# Side-chain changes in an antibody Fv against NrdH-redoxin

The binder covered a surface of Bacillaceae NrdH-redoxin made of loops, adjoining helices and a stretch of strand, with hydrophobic side chains set among polar and charged ones. Every structure and binding effect described here was computed, not measured.

Target: MDKEITLYGSDSCIYCSRAKEWLEKHQLEFIYKDISDETNMKEFDGYNVFGVPLAVIENKETNEVTMLNGFSPNKYEKEFL

Starting Fv: VH: EVQLQQSGAELVKPGASVKLSCTASGFTITDYYMHWVKQRPEKGLEWIGRIQPKFGSKKYDPKFQDKATITADTSSNTAYLQLSSLTSEDTAVYYCAGGDNNAFIYWGQGTTLTVSS VL: DIQMTQSPASLSASVGETVTITCRASGNIDDDVAWYQQKQGKSPQLLVYNTDELADGVPSRFSGSGSGTQYSLKINSLQPEDFGSYYCQHLYLLPLTFGGGTKLEIK

This is the structural model for those sequences.
């Protein structure tokens, strides 16, 4: 798999939990970054999106970066399945 | 019952500053994003910015970055909008809104600001 | 910045008619679309989020749809209480922006 998935989220965010569970259910590996950590918050802020959850997908072959803001099963299915 | 109660109408002179307040009841602002929205009759709704009170993170539309300062006081469950160097272009109704990742869910009743010589 | 171009700016319709309001985004917004209703002299109220999800208490005659850069709000069988202004909004990249609004008036 030539894609790297990073999920920015928070423990108090229900949609973040749903996104995490969806990725785990579909056996997709991902890096979870909790934005309560200052370094993760700074990284998250750099993407200039509204809020969490944010899935950042990097294609390692092309260096193309795709972002999915929020959690929706339909958006995740379209991107990952 | 969820409510966002905004401070009362303001009549101010050009060049002044004003601080508007928005107090939440029925929810804790640290669980939401708190937004401010400007509305003029012929310009519709304009997003000013938001604060994430849990972390103190603030974001603004660049158009308002030198005009507006958004703050929050978690102990009083209140968000604030400060507007500086007021001009007639700042005459508007200002709404606060509480939202999650998907929408502005709760809206205050609005505060009318009139900037007049 | 992503702009939301909302049309029509105004619309006259009779009770019982079906109307559709559209928004076009100037770039990808990942289906992060909300719709709001604002009655005269009142604050906006959420109708639809995530493009097609109805907020609690919103009648089923309202529906949202769309993908890519094109999104719509449909109101079936208009009722007297549906007249007012409608706004779309994207919640994807900052700054967040609203469509210009549609004033829905009784014919």
């Amino acid at each position: 798999m030539d894609k790297e998935i990073t999920l920015y989220g928070s423990d108090s965010c229900i949609y973040c939990s749903r996104a995490k569970e969806w990725l785990e259910k579909h056996q997709l590996e991902f890096i979870y970054k909790d934005i309560s950590d200052e370094t993760n918050m700074k990284e998250f802020d750099g993407y200039n999106v509204f809020g969490v959850p944010l899935a950042v997908i990097e294609n390692k072959e092309t260096n193309e970066v795709t972002m999915l803001n929020g959690f929706s099963p339909n958006k995740y299915e379209k991107e990952f399945l | 019952e969820v409510q966002l109660q905004q401070s009362g109408a303001e009549l101010v002179k050009p060049g002044a500053s004003v601080k508007l307040s928005c107090t939440a009841s029925g929810f804790t602002i640290t669980d939401y994003y708190m937004h401010w929205v400007k509305q003029r009759p012929e310009k519709g709704l304009e997003w000013i910015g938001r604060i994430q009170p849990k972390f103190g993170s603030k974001k603004y539309d660049p158009k308002f970055q030198d005009k507006a300062t958004i703050t929050a006081d978690t102990s009083s469950n209140t968000a604030y909008l400060q507007l500086s160097s007021l001009t007639s272009e700042d005459t508007a109704v200002y709404y606060c809104a509480g939202g999650d990742n998907n929408a502005f869910i709760y809206w205050g009743q609005g505060t009318t600001l009139t900037v007049s010589s | 910045d992503i702009q939301m171009t909302q049309s029509p700016a105004s619309l006259s319709a009779s009770v019982g008619e079906t109307v559709t309001i559209t928004c076009r985004a100037s770039g990808n917004i990942d289906d992060d679309v909300a719709w709001y209703q604002q009655k005269q002299g009142k604050s906006p109220q959420l109708l639809v989020y995530n493009t097609d999800e109805l907020a609690d208490g919103v009648p089923s005659r309202f529906s949202g749809s769309g993908s890519g850069t094109q999104y719509s709000l449909k109101i079936n069988s208009l009722q007297p209480e549906d007249f007012g202004s409608y706004y779309c909004q994207h919640l994807y990249l900052l700054p967040l922006t609203f469509g210009g609004g549609t004033k829905l008036e009784i014919k």

Binder residues carry H: (heavy) or L: (light), and target residues have no prefix. Numbering is sequential along each chain, not an antibody scheme. In each round a script changed the parent sequence, the best design so far.

## Round 1: H:F55Y

H:F55, in CDR-H2, rested against I35, S36 and M41. H:F55Y was predicted to be binding-neutral and was not kept. Tyrosine retained those contacts and hydrogen-bonded to S10, suggesting that the hydroxyl fitted but added little to the ring.

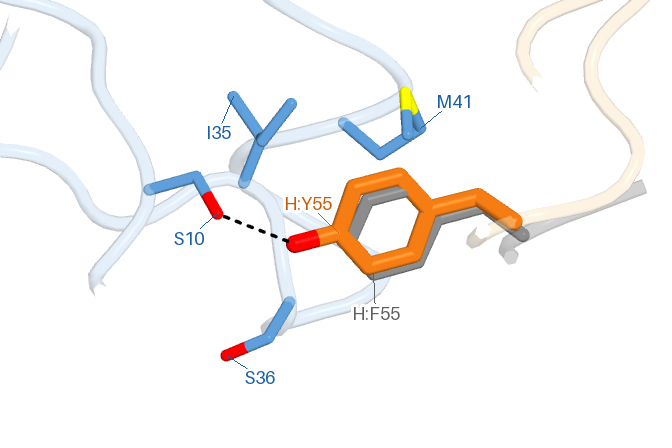
H:F55Y with S10, I35, S36 and M41, showing the old side chain in gray, the new in orange and target residues in blue. Only one of the repeated predictions is pictured each time, with dashes for its possible hydrogen bonds; the discussion ignores those that don't recur across predictions.

## Round 2: H:S57T

H:S57, also in CDR-H2, only grazed D45. Against the parent sequence, H:S57T was modelled as equivalent, so serine stayed. Threonine just brushed M41, and both residues were probably too peripheral to matter.

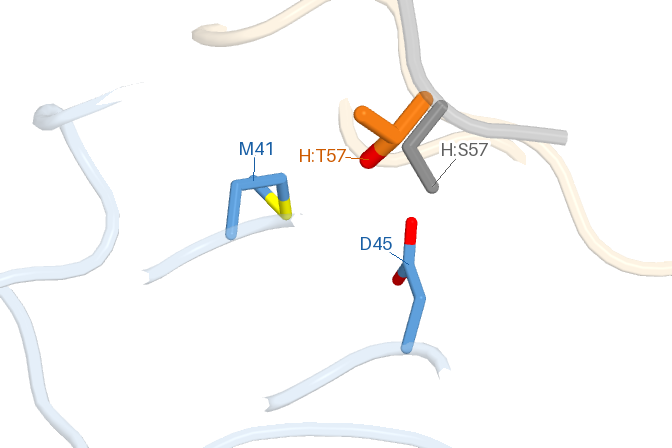
H:S57T with M41 and D45.

## Round 3: L:Y92F

L:Y92, in CDR-L3, lay against N69 and hydrogen-bonded to the M67 backbone. The prediction was that L:Y92F strengthened binding, and it entered the parent sequence. Phenylalanine kept the N69 contact without the hydrogen bond. The contacts did not explain the gain, though desolvating the hydroxyl may have cost more than its bond returned.

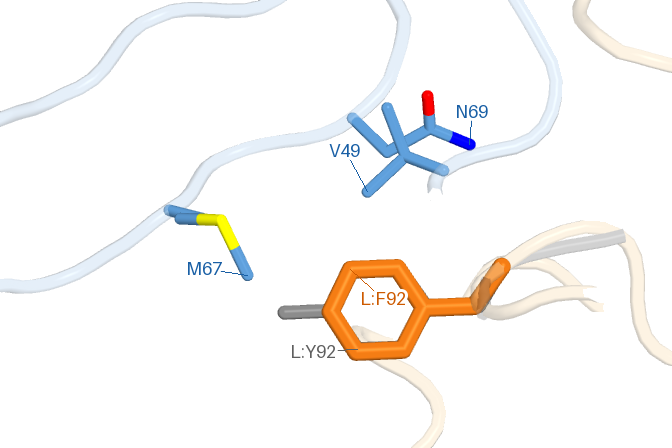
L:Y92F with V49, M67 and N69.

## Round 4: H:D100N

H:D100, in CDR-H3, leaned on Y15. Carrying H:D100N, the binder was expected to bind worse than the parent sequence, and the change was dropped. Asparagine still met Y15, while L:D30 lost a hydrogen bond to the N69 backbone. Since the two side chains are similar in shape, the negative charge probably mattered.

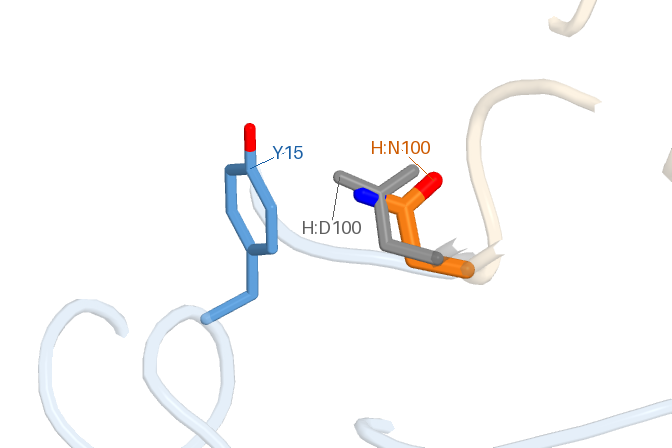
H:D100N with Y15.

## Round 5: H:Q52F

H:Q52, in CDR-H2, made only glancing contact with I35 and V52. H:Q52F was a computed gain for binding and joined the parent sequence. The ring settled against I35 and M41, hydrophobic partners that likely suited it better than an amide. Nearby, H:Y33 left F50, G51 and the V52 backbone for F44, while H:R50 and H:K54 gained hydrogen bonds to the V49 and S36 backbones, respectively.

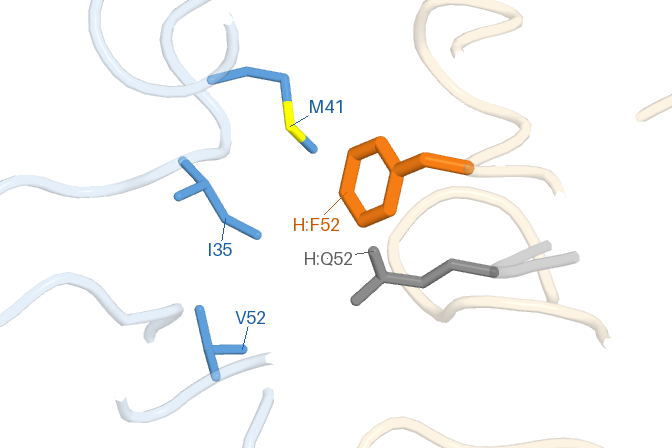
H:Q52F with I35, M41 and V52.

## Round 6: H:D100N

H:D100N was tried again in the updated parent sequence, where the aspartate only skimmed C13. Predicted binding was far weaker, so aspartate stayed. Asparagine lay against Y15, and the contacts just gained by H:Y33, H:R50 and H:K54 disappeared. The charge may have supported the pose indirectly, since it formed no salt bridge with the target.

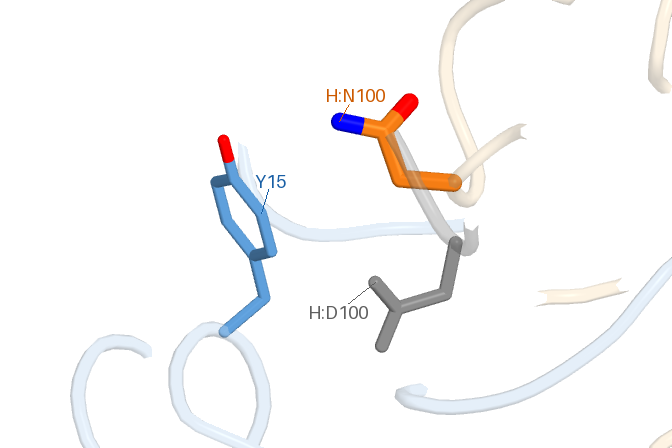
H:D100N with Y15, the old binder laid onto the new pose.

## Round 7: H:K54L

H:K54, in CDR-H2, hydrogen-bonded to the S36 backbone. The expectation was that H:K54L greatly weakened binding, and it was discarded. Leucine touched S12 instead, H:F52 lost I35, and H:Y33 returned to its original partners. This polar spot seemed to need a hydrogen-bond donor, which a leucine side chain lacks.

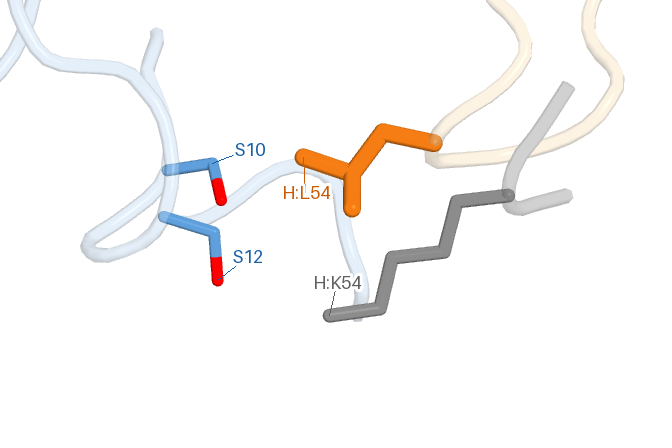
H:K54L with S10 and S12, the old binder laid onto the new pose.

## Round 8: H:R50Y

H:R50, in CDR-H2, donated hydrogen bonds to the V49 and F50 backbones. With H:R50Y, the binder was predicted to bind like the parent sequence, which was retained. Tyrosine pressed against F50. H:F52 lost I35 and M41, but H:Y33 traded F44 for F50, H:K54 bonded to S12 and H:F55 reached I35. The new contacts plausibly offset the lost ones.

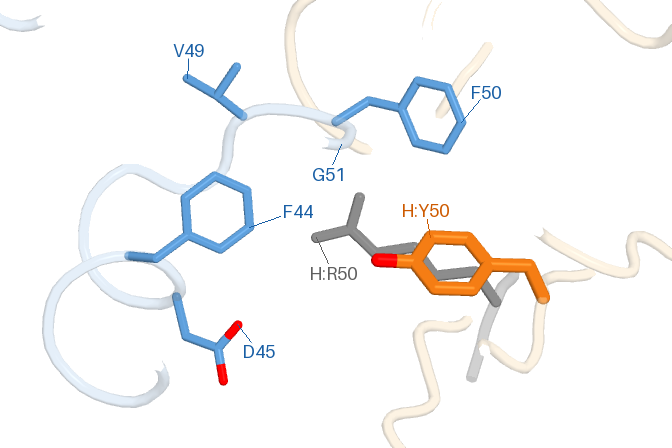
H:R50Y with F44, D45, V49, F50 and G51.

## Round 9: H:F55T

H:F55 now spanned S36, D37, E38 and M41. H:F55T was a large predicted loss for binding and was rejected. Threonine reached only M41, which H:F52 no longer touched. Given that tyrosine had been tolerated, the position appeared to need a broad aromatic surface.

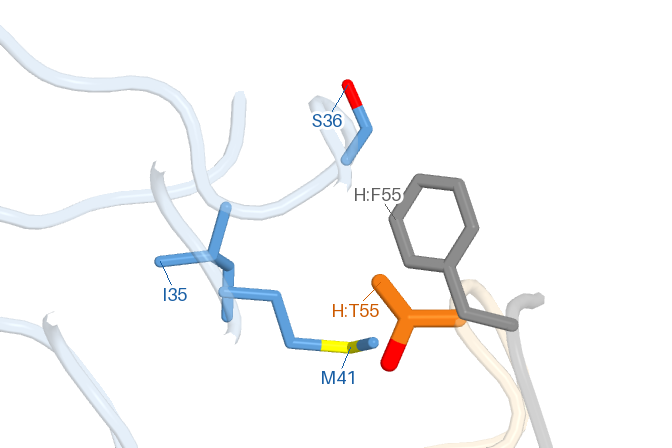
H:F55T with I35, S36 and M41, the old binder laid onto the new pose.

## Round 10: H:Y33M

H:Y33, in CDR-H1, sat against F44. Compared with the parent sequence, H:Y33M was modelled as far weaker and was set aside. Methionine lay on F50 and G51 instead. Despite some new contacts elsewhere, H:R50 lost its bonds to the target backbone and H:F52 lost M41. A flexible side chain may have braced these neighbours less well than the ring.

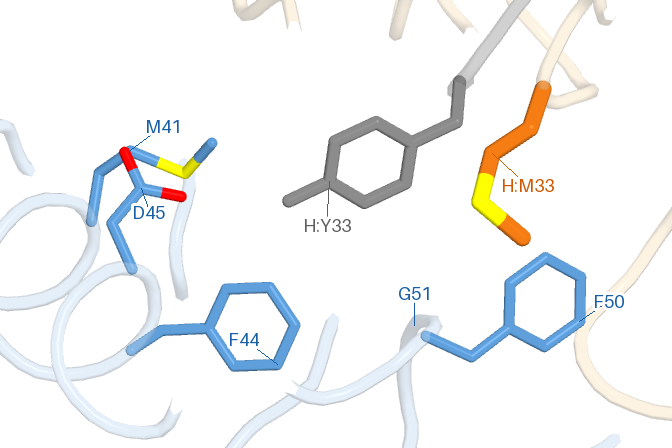
H:Y33M with M41, F44, D45, F50 and G51.

## Round 11: L:D32L

L:D32, in CDR-L1, touched N69 and formed a salt bridge with K75. The prediction was that L:D32L sharply weakened binding, and it was not kept. The variant could not be placed reliably on the target, so its contacts were unknown. Depriving K75 of an acidic partner was a plausible cause.

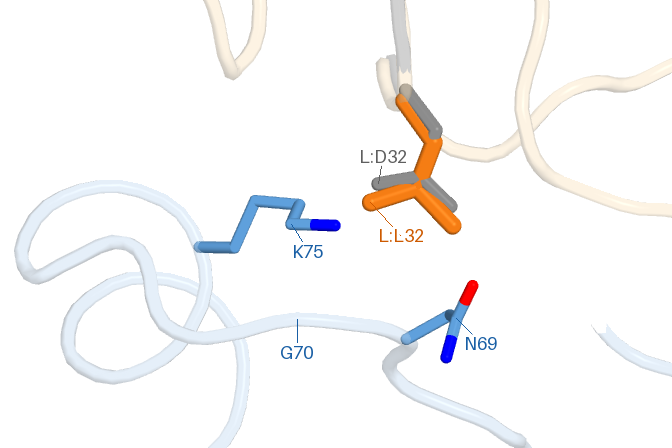
L:D32L with N69, G70 and K75, the variant laid onto the earlier design's pose.

## Round 12: L:Y49M

L:Y49, a framework residue, rested on Y15. Carrying L:Y49M, the binder was computed to bind far worse than the parent sequence, so tyrosine stayed. Methionine found no lasting contact with the target, and heavy-chain contacts shifted, with H:F52 losing M41. The aromatic pairing probably helped steady the complex.

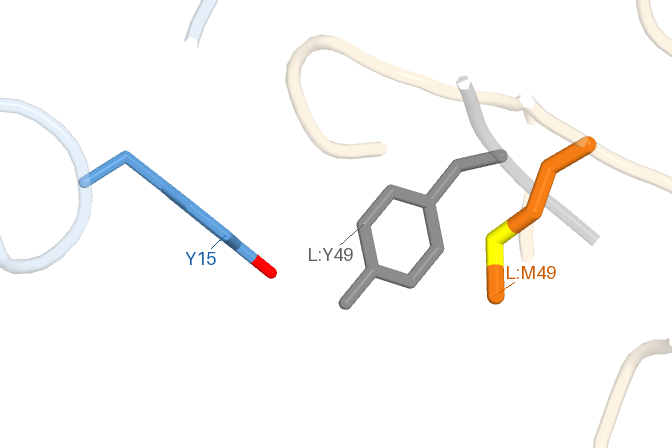
L:Y49M with Y15.

## Round 13: H:N101F

H:N101, in CDR-H3, lay against Y15. H:N101F was a predicted gain for binding and was carried into the parent sequence. Phenylalanine nestled among S10, C13, I35 and V52, and L:E53 gained a hydrogen bond to Y15. The larger ring likely buried a mostly nonpolar patch that asparagine covered poorly.

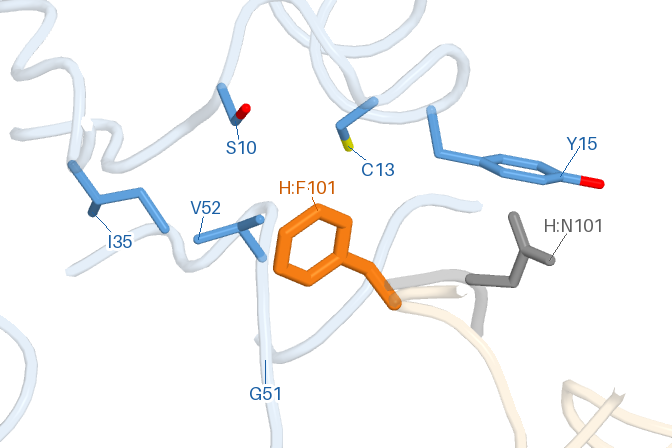
H:N101F with S10, C13, Y15, I35, G51 and V52.

## Round 14: L:D30N

L:D30, in CDR-L1, touched L68 and K75, hydrogen-bonded to the N69 backbone, and held K75 through both a salt bridge and its own backbone. Against the parent sequence, L:D30N was computed to be equivalent and was not adopted. Asparagine lost the salt bridge and close packing but kept the hydrogen bonds and added one to the M67 backbone, which perhaps compensated.

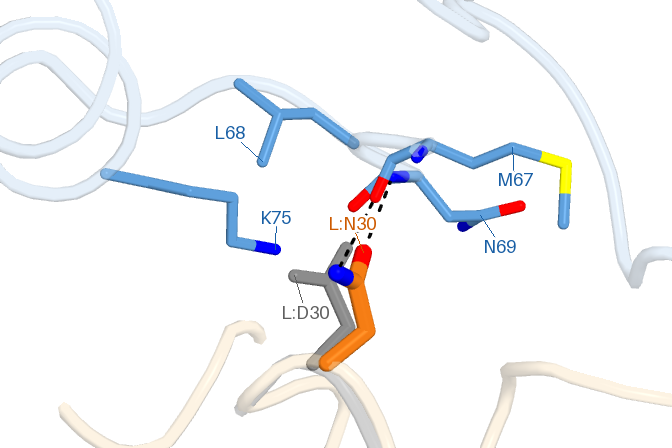
L:D30N with M67, L68, N69 and K75.

## Round 15: H:N102S

H:N102, in CDR-H3, leaned against Y15. H:N102S was expected to leave binding about unchanged, and asparagine stayed. Serine only grazed Y15 and F50, while H:F52 lost I35 and L:E53 lost its bond to Y15. The contacts did not explain why these losses cost so little.

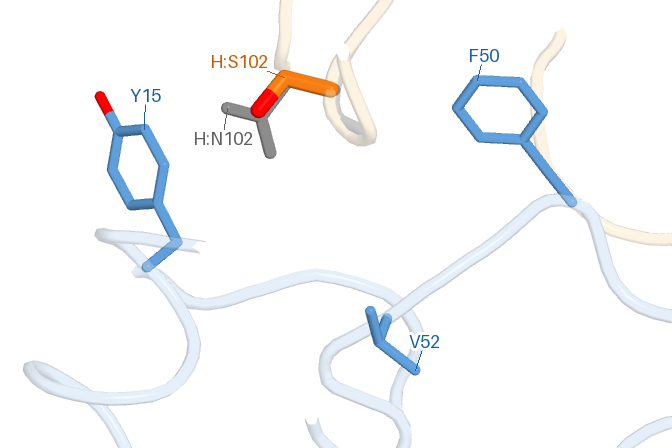
H:N102S with Y15, F50 and V52.

## The final design

The best design combined L:Y92F, H:Q52F and H:N101F. It was predicted to bind far better than the starting Fv, and its interface was modelled with confidence.

Final Fv: VH: EVQLQQSGAELVKPGASVKLSCTASGFTITDYYMHWVKQRPEKGLEWIGRIFPKFGSKKYDPKFQDKATITADTSSNTAYLQLSSLTSEDTAVYYCAGGDFNAFIYWGQGTTLTVSS VL: DIQMTQSPASLSASVGETVTITCRASGNIDDDVAWYQQKQGKSPQLLVYNTDELADGVPSRFSGSGSGTQYSLKINSLQPEDFGSYYCQHLFLLPLTFGGGTKLEIK

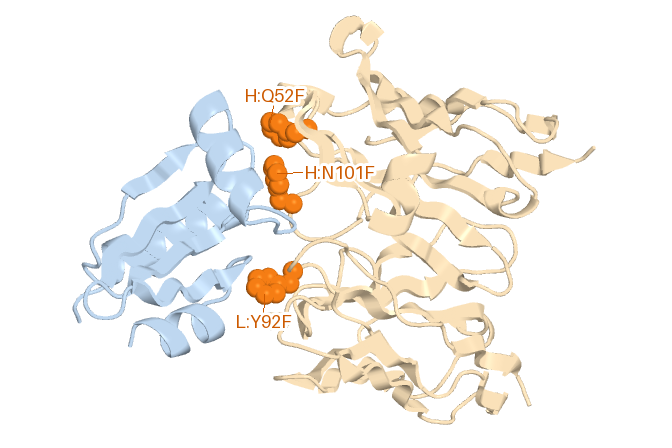
The final complex, with the target in pale blue, the binder in pale orange and the side chains changed from the start as orange spheres.

## What this target wants from a binder

The predictions favored aromatic rings over the patch around I35, M41 and V52: phenylalanine at H:52 and H:101, and phenylalanine or tyrosine at H:55. They also preferred phenylalanine to tyrosine at L:92, beside V49, M67 and N69, and tyrosine to methionine at H:33 and L:49, facing F44 and Y15. H:H35, H:F104, L:L91 and L:L96 surrounded F50 in the final model but were never varied.

Among polar residues, they favored lysine at H:54 for the S36 backbone, aspartate at L:32 for K75, and aspartate at H:100 for less clear reasons. H:50, H:57, H:102 and L:30 each tolerated the one alternative tried.

The changes to avoid, by these predictions, were replacing interface rings with smaller or flexible side chains, putting leucine at H:54 or L:32, and neutralizing H:D100. An extra hydrogen bond did not ensure improvement, and every predicted gain came from replacing a more polar side chain with phenylalanine.